# Mutations in a nanobody designed against a Planctomycetaceae protein

A site that mixes hydrophobic side chains with arginines and exposed strand backbone poses a chemical problem: a binder must cover the nonpolar surface without leaving buried polar groups unpaired. The target here, a gamma-butyrobetaine hydroxylase-like N-terminal domain-containing protein from a Planctomycetaceae bacterium, presented such a site. All structures and effects on binding were computed, not measured.

Target sequence: MPTVEPTQLTRLDDGALRIAWSNGEVRKYTVQELRSRCPCATCRQEAVASDAEMFPVLSVGGQEKLQIVRMTPMGNYAYAIEFSDGHNTGIYSLTLLVSLGEPDQ

Starting nanobody (VHH): QVQLVESGGGLVQAGGSLRLSCAASGSISGILSMGWYRQAPGKQRELVATIDFLDGTEYADSVKGRFTISRDNAKNTVYLQMNSLKPEDTAVYYCRHALLRGLGSAAYWGQGTQVTVSS

Computed backbone of the complex, before any changes:
Amino acid sequence: MPTVEPTQLTRLDDGALRIAWSNGEVRKYTVQELRSRCPCATCRQEAVASDAEMFPVLSVGGQEKLQIVRMTPMGNYAYAIEFSDGHNTGIYSLTLLVSLGEPDQ
Amino acid sequence: QVQLVESGGGLVQAGGSLRLSCAASGSISGILSMGWYRQAPGKQRELVATIDFLDGTEYADSVKGRFTISRDNAKNTVYLQMNSLKPEDTAVYYCRHALLRGLGSAAYWGQGTQVTVSS
């Protein structure tokens, strides 16, 4: 199977990620989607145990808009994405990224 | 769609310096990360340096301390300052979005800019 690879990575004015893929597809990813779909072990455990026990409903959402602050290549198969909330443990495979987001064309 | 064109290569003696420029056809402020790559004859293309939209930088071990990547958003240009050049730095240098390491072939990257370091 041909491997689909990114050809351009752009942050849009609203902060969303835009990826142009080698198969001609262009997709847009909201930061909220990427953050909520983080594949790291901690985020997967929190999703399973997402009983809002103590403190998660206090509104901290008024301080800063969630943003991608860094996107680092991991070999030839993934990106590590760091968010403005300090979360940086997610490794987003190319397979995952092509399954997320919406067509932007 | 932003197009990128490299310049500034040439012939230099070992120990010398060159500054490469990567001129963009439009704004680079939205590009998450820019990178310089190089390919020596008969070798695989390698990532040399990256700069992200927050001016975070990374370098290959072989160039740390000698090369500096920078950018000027007002001029839509990314630079690679190369000091203390060695014959091993001889390669064609390419500027692109900083993508996954080792992807694609040299044929899809355009002509690049040749750097030749003589001993």

Residues were numbered sequentially along each chain, not by an antibody scheme. Initially, binder Phe53 in CDR2 lay against target Arg11. In CDR3, Leu99 covered target Pro6, Thr7 and Leu9, while Leu100 sat among target Pro6, Asn76, Tyr79 and Leu94. Binder Arg101 shared a backbone hydrogen bond with target Gly75, and binder Leu103 rested on target Asn76. Each mutant was made from, and compared with, the current lead, the best design up to that point.

(1) With isoleucine 31 to leucine in CDR1, the nanobody was predicted to bind worse. Ile31 had only grazed target Leu9 and Thr10, yet its isomer left the binder without a reliable placement. Those faint contacts did not explain the loss, and the starting design was kept.

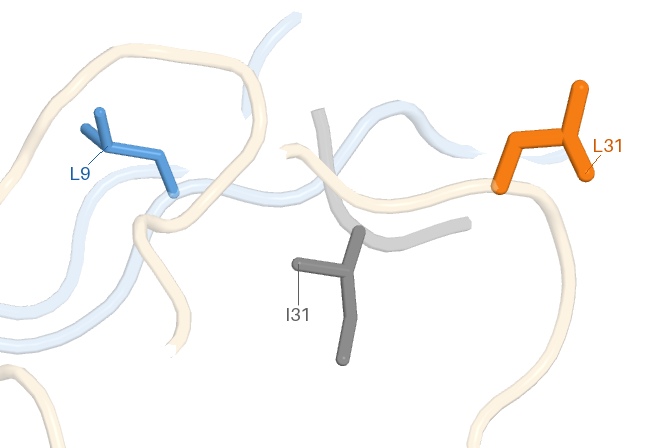
Isoleucine 31 to leucine near target Leu9, overlaid on the earlier pose, with the old side chain gray, the new one orange and target residues blue. In every panel, a dashed line is a polar contact in that particular model; the text follows the consensus of the predictions, so the two can differ.

(2) Phenylalanine 53 to tyrosine, leucine 54 to methionine and leucine 103 to proline were together about neutral for predicted binding. Tyr53 stayed against target Arg11 and added hydrogen bonds to it and to the Ile68 backbone. Met54 lost the leucine's marginal contact with target Val69, and residue 103 moved from target Asn76 to Thr7. As the pose shifted, binder Tyr108 also engaged Thr7, while Leu100 left target Pro6. Gains and losses may have cancelled, and the mutations were not retained.

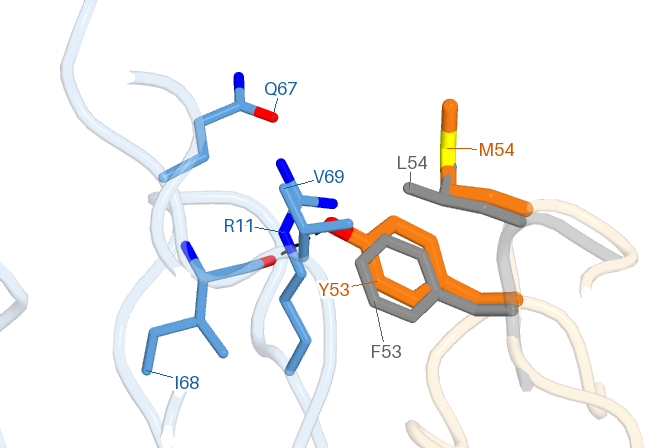
Phenylalanine 53 to tyrosine and leucine 54 to methionine, with target Arg11, Gln67, Ile68 and Val69.

(3) After isoleucine 31 to histidine and leucine 32 to methionine, both in CDR1, modelled binding improved. His31 only brushed target Leu9, and Met32 gave up the leucine's slight contact there. The binder repositioned, however: Leu103 left target Asn76, while Phe53 now reached target Leu9, Thr10, Leu17 and Met71 as well as Arg11. Fuller burial of that ring may explain the gain, though neither mutation was isolated. This mutant became the current lead.

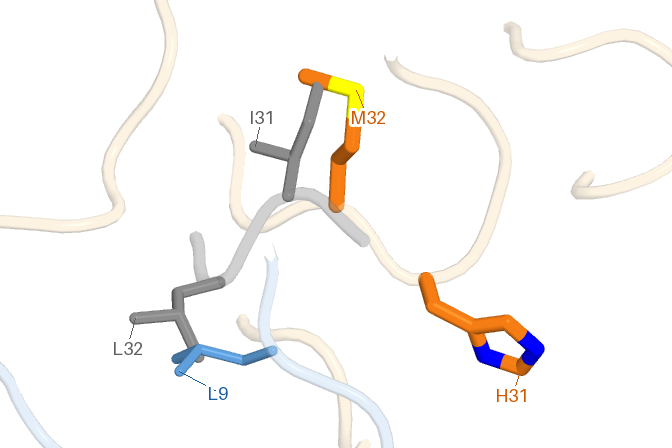
Isoleucine 31 to histidine and leucine 32 to methionine near target Leu9, with the old binder overlaid on the new pose.

(4) With leucine 100 to phenylalanine in CDR3, the nanobody was expected to bind worse. Leu100 had fitted among target Pro6, Asn76, Tyr79 and Leu94, whereas the mutant could not be placed with confidence. A larger, rigid ring may have been hard to accommodate in this background. The lead kept leucine.

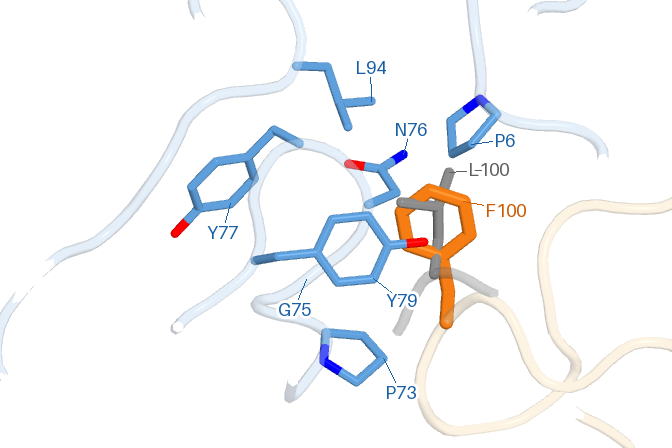
Leucine 100 to phenylalanine among target Pro6, Asn76, Tyr79 and Leu94.

(5) Aspartate 52 to glycine with phenylalanine 53 to lysine, in CDR2, was a large loss for predicted binding. Asp52 had made only glancing contact with target Arg70 and Met71, while Phe53 covered the patch around target Leu9, Leu17 and Met71. No dependable pose emerged. Lysine would bring charge onto nonpolar surface beside target Arg11, and glycine could loosen the loop. Both were discarded.

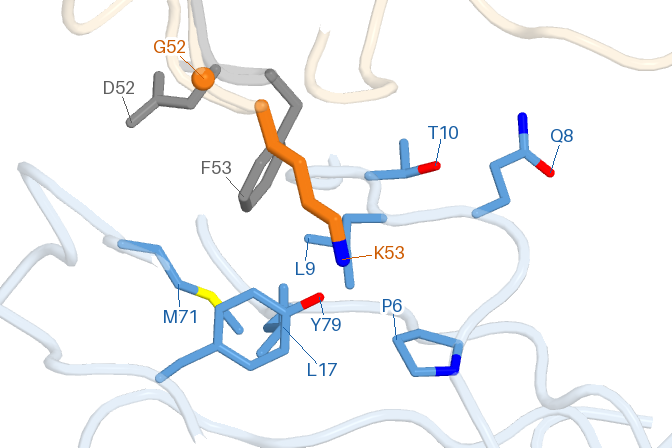
Aspartate 52 to glycine and phenylalanine 53 to lysine, overlaid on the earlier pose near target Leu9, Leu17 and Met71.

(6) After phenylalanine 53 to histidine and leucine 100 to phenylalanine, computed binding fell sharply. Both hydrophobic anchors changed at once, and the binding mode became uncertain. The more polar histidine probably suited target Leu9 and Met71 poorly, compounding the penalty seen for Phe100 alone. The lead was unchanged.

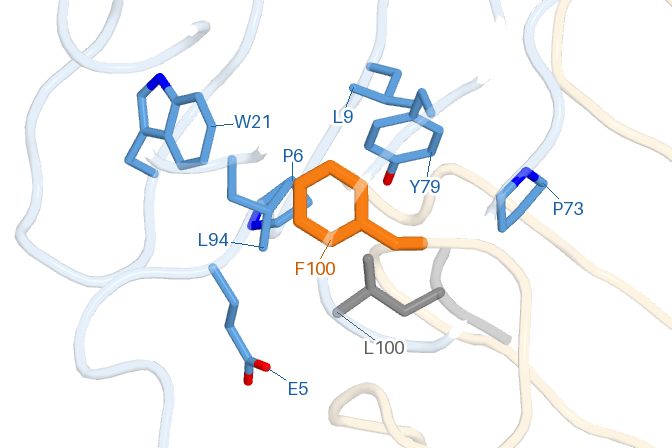
Leucine 100 to phenylalanine, overlaid on the earlier pose near target Pro6, Tyr79 and Leu94.

(7) With leucine 99 to tyrosine in CDR3, the nanobody was predicted to bind less well. Leu99 had lain against target Thr7 and Leu9, its backbone hydrogen-bonded to target Tyr79. The mutant had no well-defined pose, perhaps because the longer aromatic side chain disturbed this close approach. Leucine was retained.

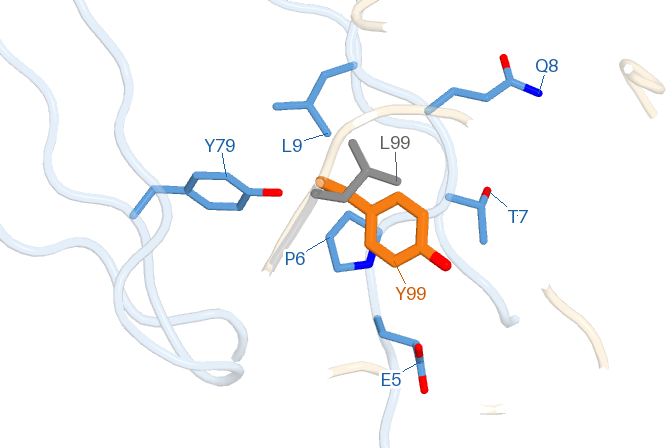
Leucine 99 to tyrosine beside target Thr7, Leu9 and Tyr79.

(8) Phenylalanine 53 to tryptophan with arginine 101 to tyrosine was a severe loss for modelled binding. Arg101 had rested on target loop residues Pro73 and Gly75, hydrogen-bonding to the backbone of each. Tyrosine may have failed to reproduce this, or tryptophan may have overfilled the Phe53 site. The mutant gave no convincing complex and was dropped.

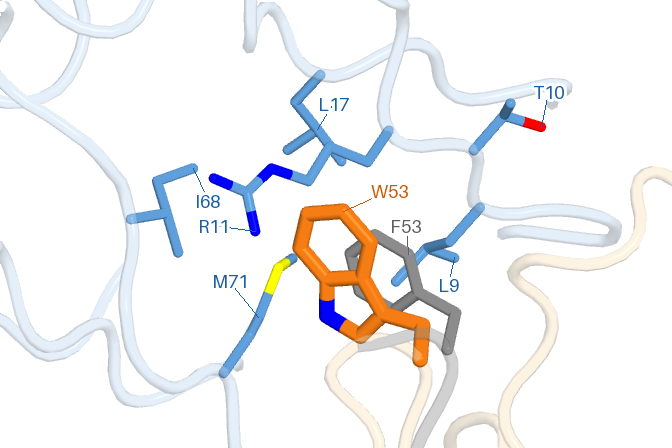
Phenylalanine 53 to tryptophan among target Leu9, Arg11, Leu17 and Met71.

(9) After serine 33 to lysine and leucine 54 to arginine, predicted binding was greatly reduced. Ser33 in CDR1 had lacked a persistent contact, but Leu54 in CDR2 had nestled against target Arg11, Ile68 and Arg70. An arginine placed between two target arginines plausibly caused repulsion, although the mutant's position was unresolved and the lysine could also have contributed. Neither was kept.

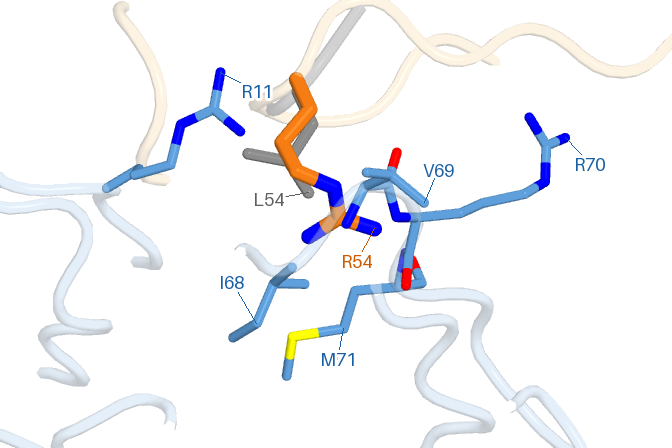
Leucine 54 to arginine, overlaid on the earlier pose near target Arg11, Ile68 and Arg70.

(10) With phenylalanine 53 to tyrosine and threonine 57 to valine, the nanobody was expected to bind far worse. Thr57 in CDR2 had merely skimmed target Arg70. Tyr53 had been tolerated in mutant 2, but with the ring now against target Leu9, Leu17 and Met71, its hydroxyl may have lacked a partner. The pair yielded no reliable pose and was set aside.

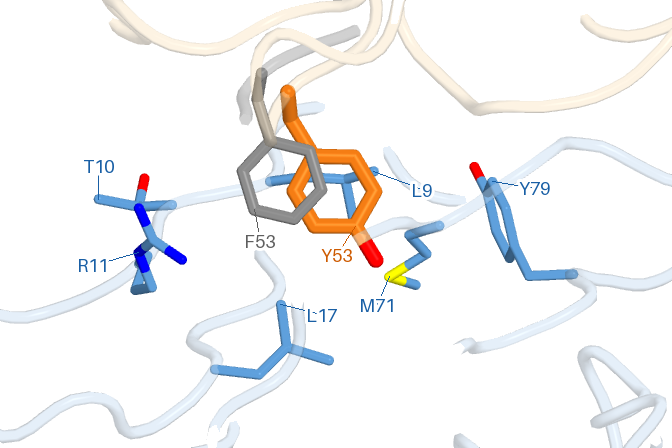
Phenylalanine 53 to tyrosine, overlaid on the earlier pose near target Leu9, Leu17 and Met71.

(11) Phenylalanine 53 to isoleucine, alone, was a large gain for predicted binding. Ile53 no longer reached target Leu17 but kept Leu9, Thr10, Arg11 and Met71, and its backbone formed a hydrogen bond to Arg11. Binder His31 gained a backbone-to-backbone hydrogen bond with that same arginine, Ser29 bonded to target Asp13, and framework Val2 met target Gln8. A salt bridge between binder Glu58 and target Arg70 was lost. The smaller, still hydrophobic side chain apparently let the loops settle closer to the target strand. This mutant became the current lead.

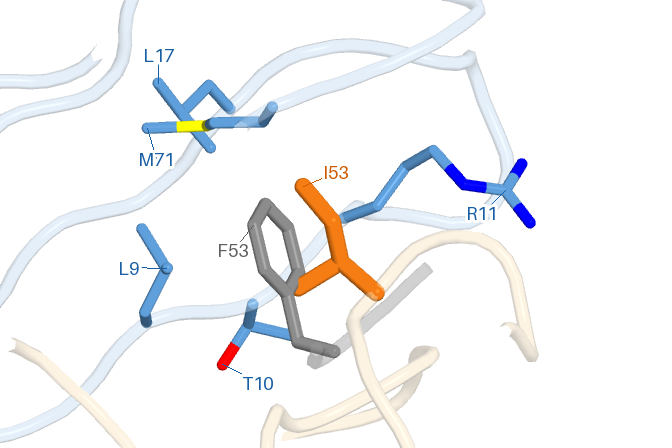
Phenylalanine 53 to isoleucine among target Leu9, Thr10, Arg11, Leu17 and Met71.

(12) After leucine 54 to tryptophan and leucine 100 to methionine, computed binding dropped steeply. Trp54 preserved contacts with target Arg11, Ile68, Val69 and Arg70, adding Met71 and a hydrogen bond to the Ile68 backbone. However, binder Ile53 lost target Met71, and Met100 lacked the leucine's contact with target Leu94. Weakening both anchors may have outweighed the additions. The lead stood.

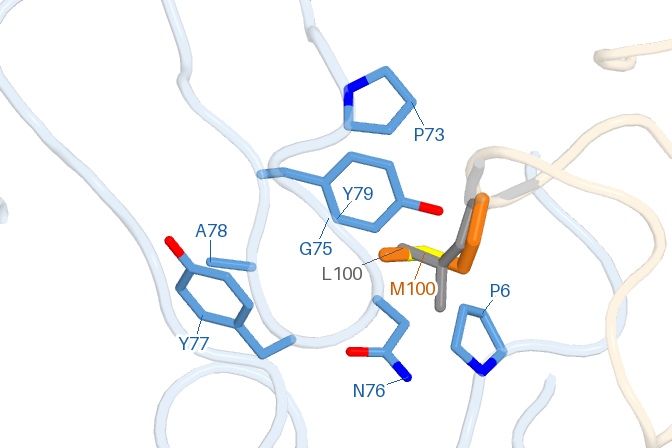
Leucine 100 to methionine beside target Pro6, Asn76 and Tyr79.

(13) With isoleucine 28 to arginine, leucine 54 to valine and leucine 100 to phenylalanine, the nanobody was predicted to bind better. In CDR1, Arg28 kept the isoleucine's contact with target Arg18 and added target Leu12 and a salt bridge to Asp104, despite nearby positive charge from target Arg18 and Lys28. Val54 retained only target Ile68 and Val69, while Phe100 had the same partners as leucine. Binder His31 gained another hydrogen bond to target Arg11, and Arg101 lost its backbone bond to target Gly75. Because Phe100 alone had been unfavorable earlier, either the background now accommodated it or its companions compensated. All three mutations entered the current lead.

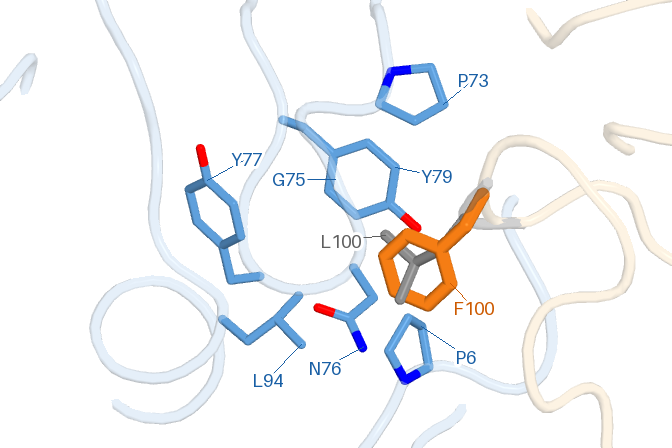
Leucine 100 to phenylalanine with target Pro6, Asn76, Tyr79 and Leu94.

(14) Glycine 30 to tryptophan, methionine 32 to asparagine and alanine 98 to lysine together were a heavy loss for modelled binding. The original CDR1 and CDR3 residues had only brushed the target between Gln8 and Asp13. Added bulk or charge may have obstructed the approach to this strand, but the mutant could not be positioned reliably and the causes were not separable. It was rejected.

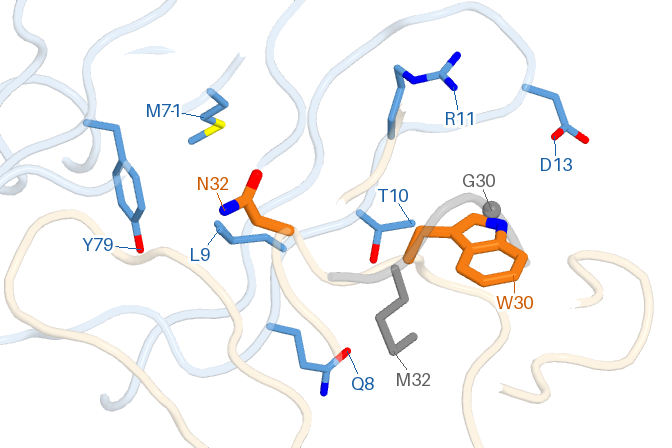
Glycine 30 to tryptophan and methionine 32 to asparagine, overlaid on the earlier pose near target Leu9, Thr10, Arg11 and Asp13.

(15) After glycine 30 to tyrosine alone, predicted binding was much reduced. Gly30 had scarcely contacted target Thr10, Arg11 and Asp13, yet replacing it left no trustworthy pose. Its small size or backbone freedom probably helped neighboring His31 pair with the target strand. Glycine was kept.

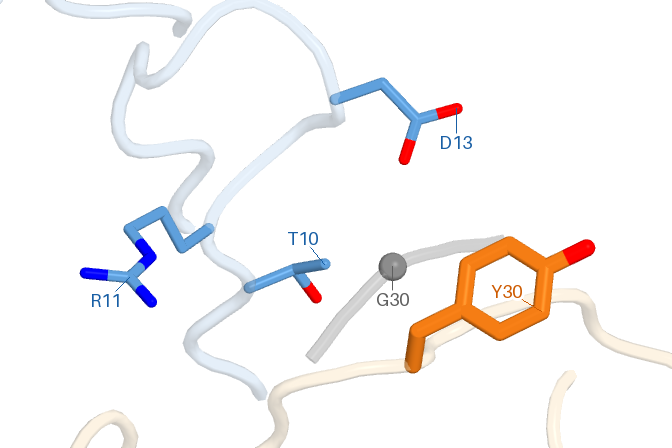
Glycine 30 to tyrosine beside target Thr10, Arg11 and Asp13.

(16) With serine 29 to asparagine, isoleucine 53 to aspartate and histidine 97 to tyrosine, the nanobody was expected to bind far worse. Ser29 had by now only light contact with target Thr10, Leu12 and Asp13, and His97 in CDR3 had rested on target Gln8. Burying a carboxylate where Ile53 had met target Leu9 and Met71 was the likeliest cost, although it was not isolated. The mutant's placement was uncertain, and it was not adopted.

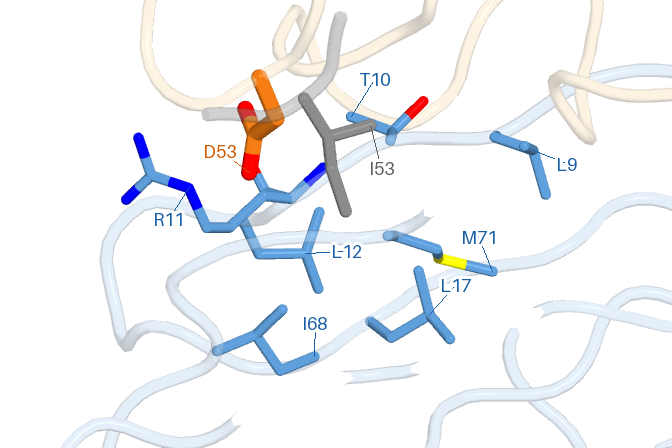
Isoleucine 53 to aspartate, overlaid on the earlier pose near target Leu9, Arg11 and Met71.

The best design overall was mutant 13, carrying Arg28, His31, Met32, Ile53, Val54 and Phe100. Its interface was modelled with confidence, and its predicted binding was far better than that of the starting nanobody.

Final sequence: QVQLVESGGGLVQAGGSLRLSCAASGSRSGHMSMGWYRQAPGKQRELVATIDIVDGTEYADSVKGRFTISRDNAKNTVYLQMNSLKPEDTAVYYCRHALFRGLGSAAYWGQGTQVTVSS

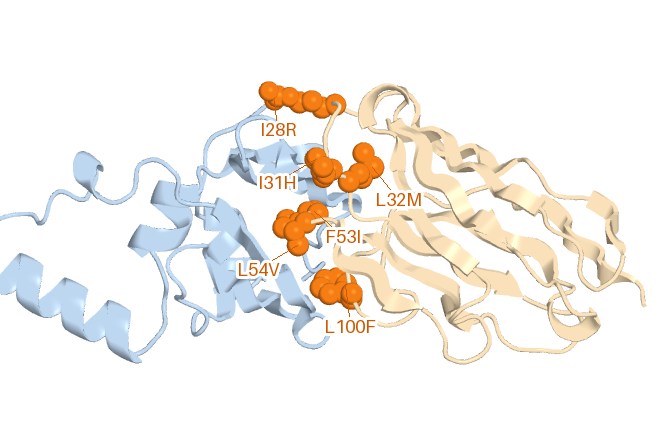
The final complex, with the target pale blue, the binder pale orange and side chains differing from the start as orange spheres.

The predictions favored a binder that paired its backbone with the target strand, His31 to target Arg11 and Ser33 to target Leu9, supported by hydrophobic anchors. Binder position 53 did best with a compact nonpolar isoleucine against target Leu9 and Met71. Position 99 preferred leucine to tyrosine along target Pro6 to Leu9, and position 100 took leucine or, depending on context, phenylalanine to reach target Tyr79 and Leu94. Leucine or valine suited position 54, and Arg28 offered a salt bridge whose separate value was untested. The predictions disfavored bulky replacements for Gly30 and, in combined mutants, charge at position 53, arginine at 54 and tryptophan at either.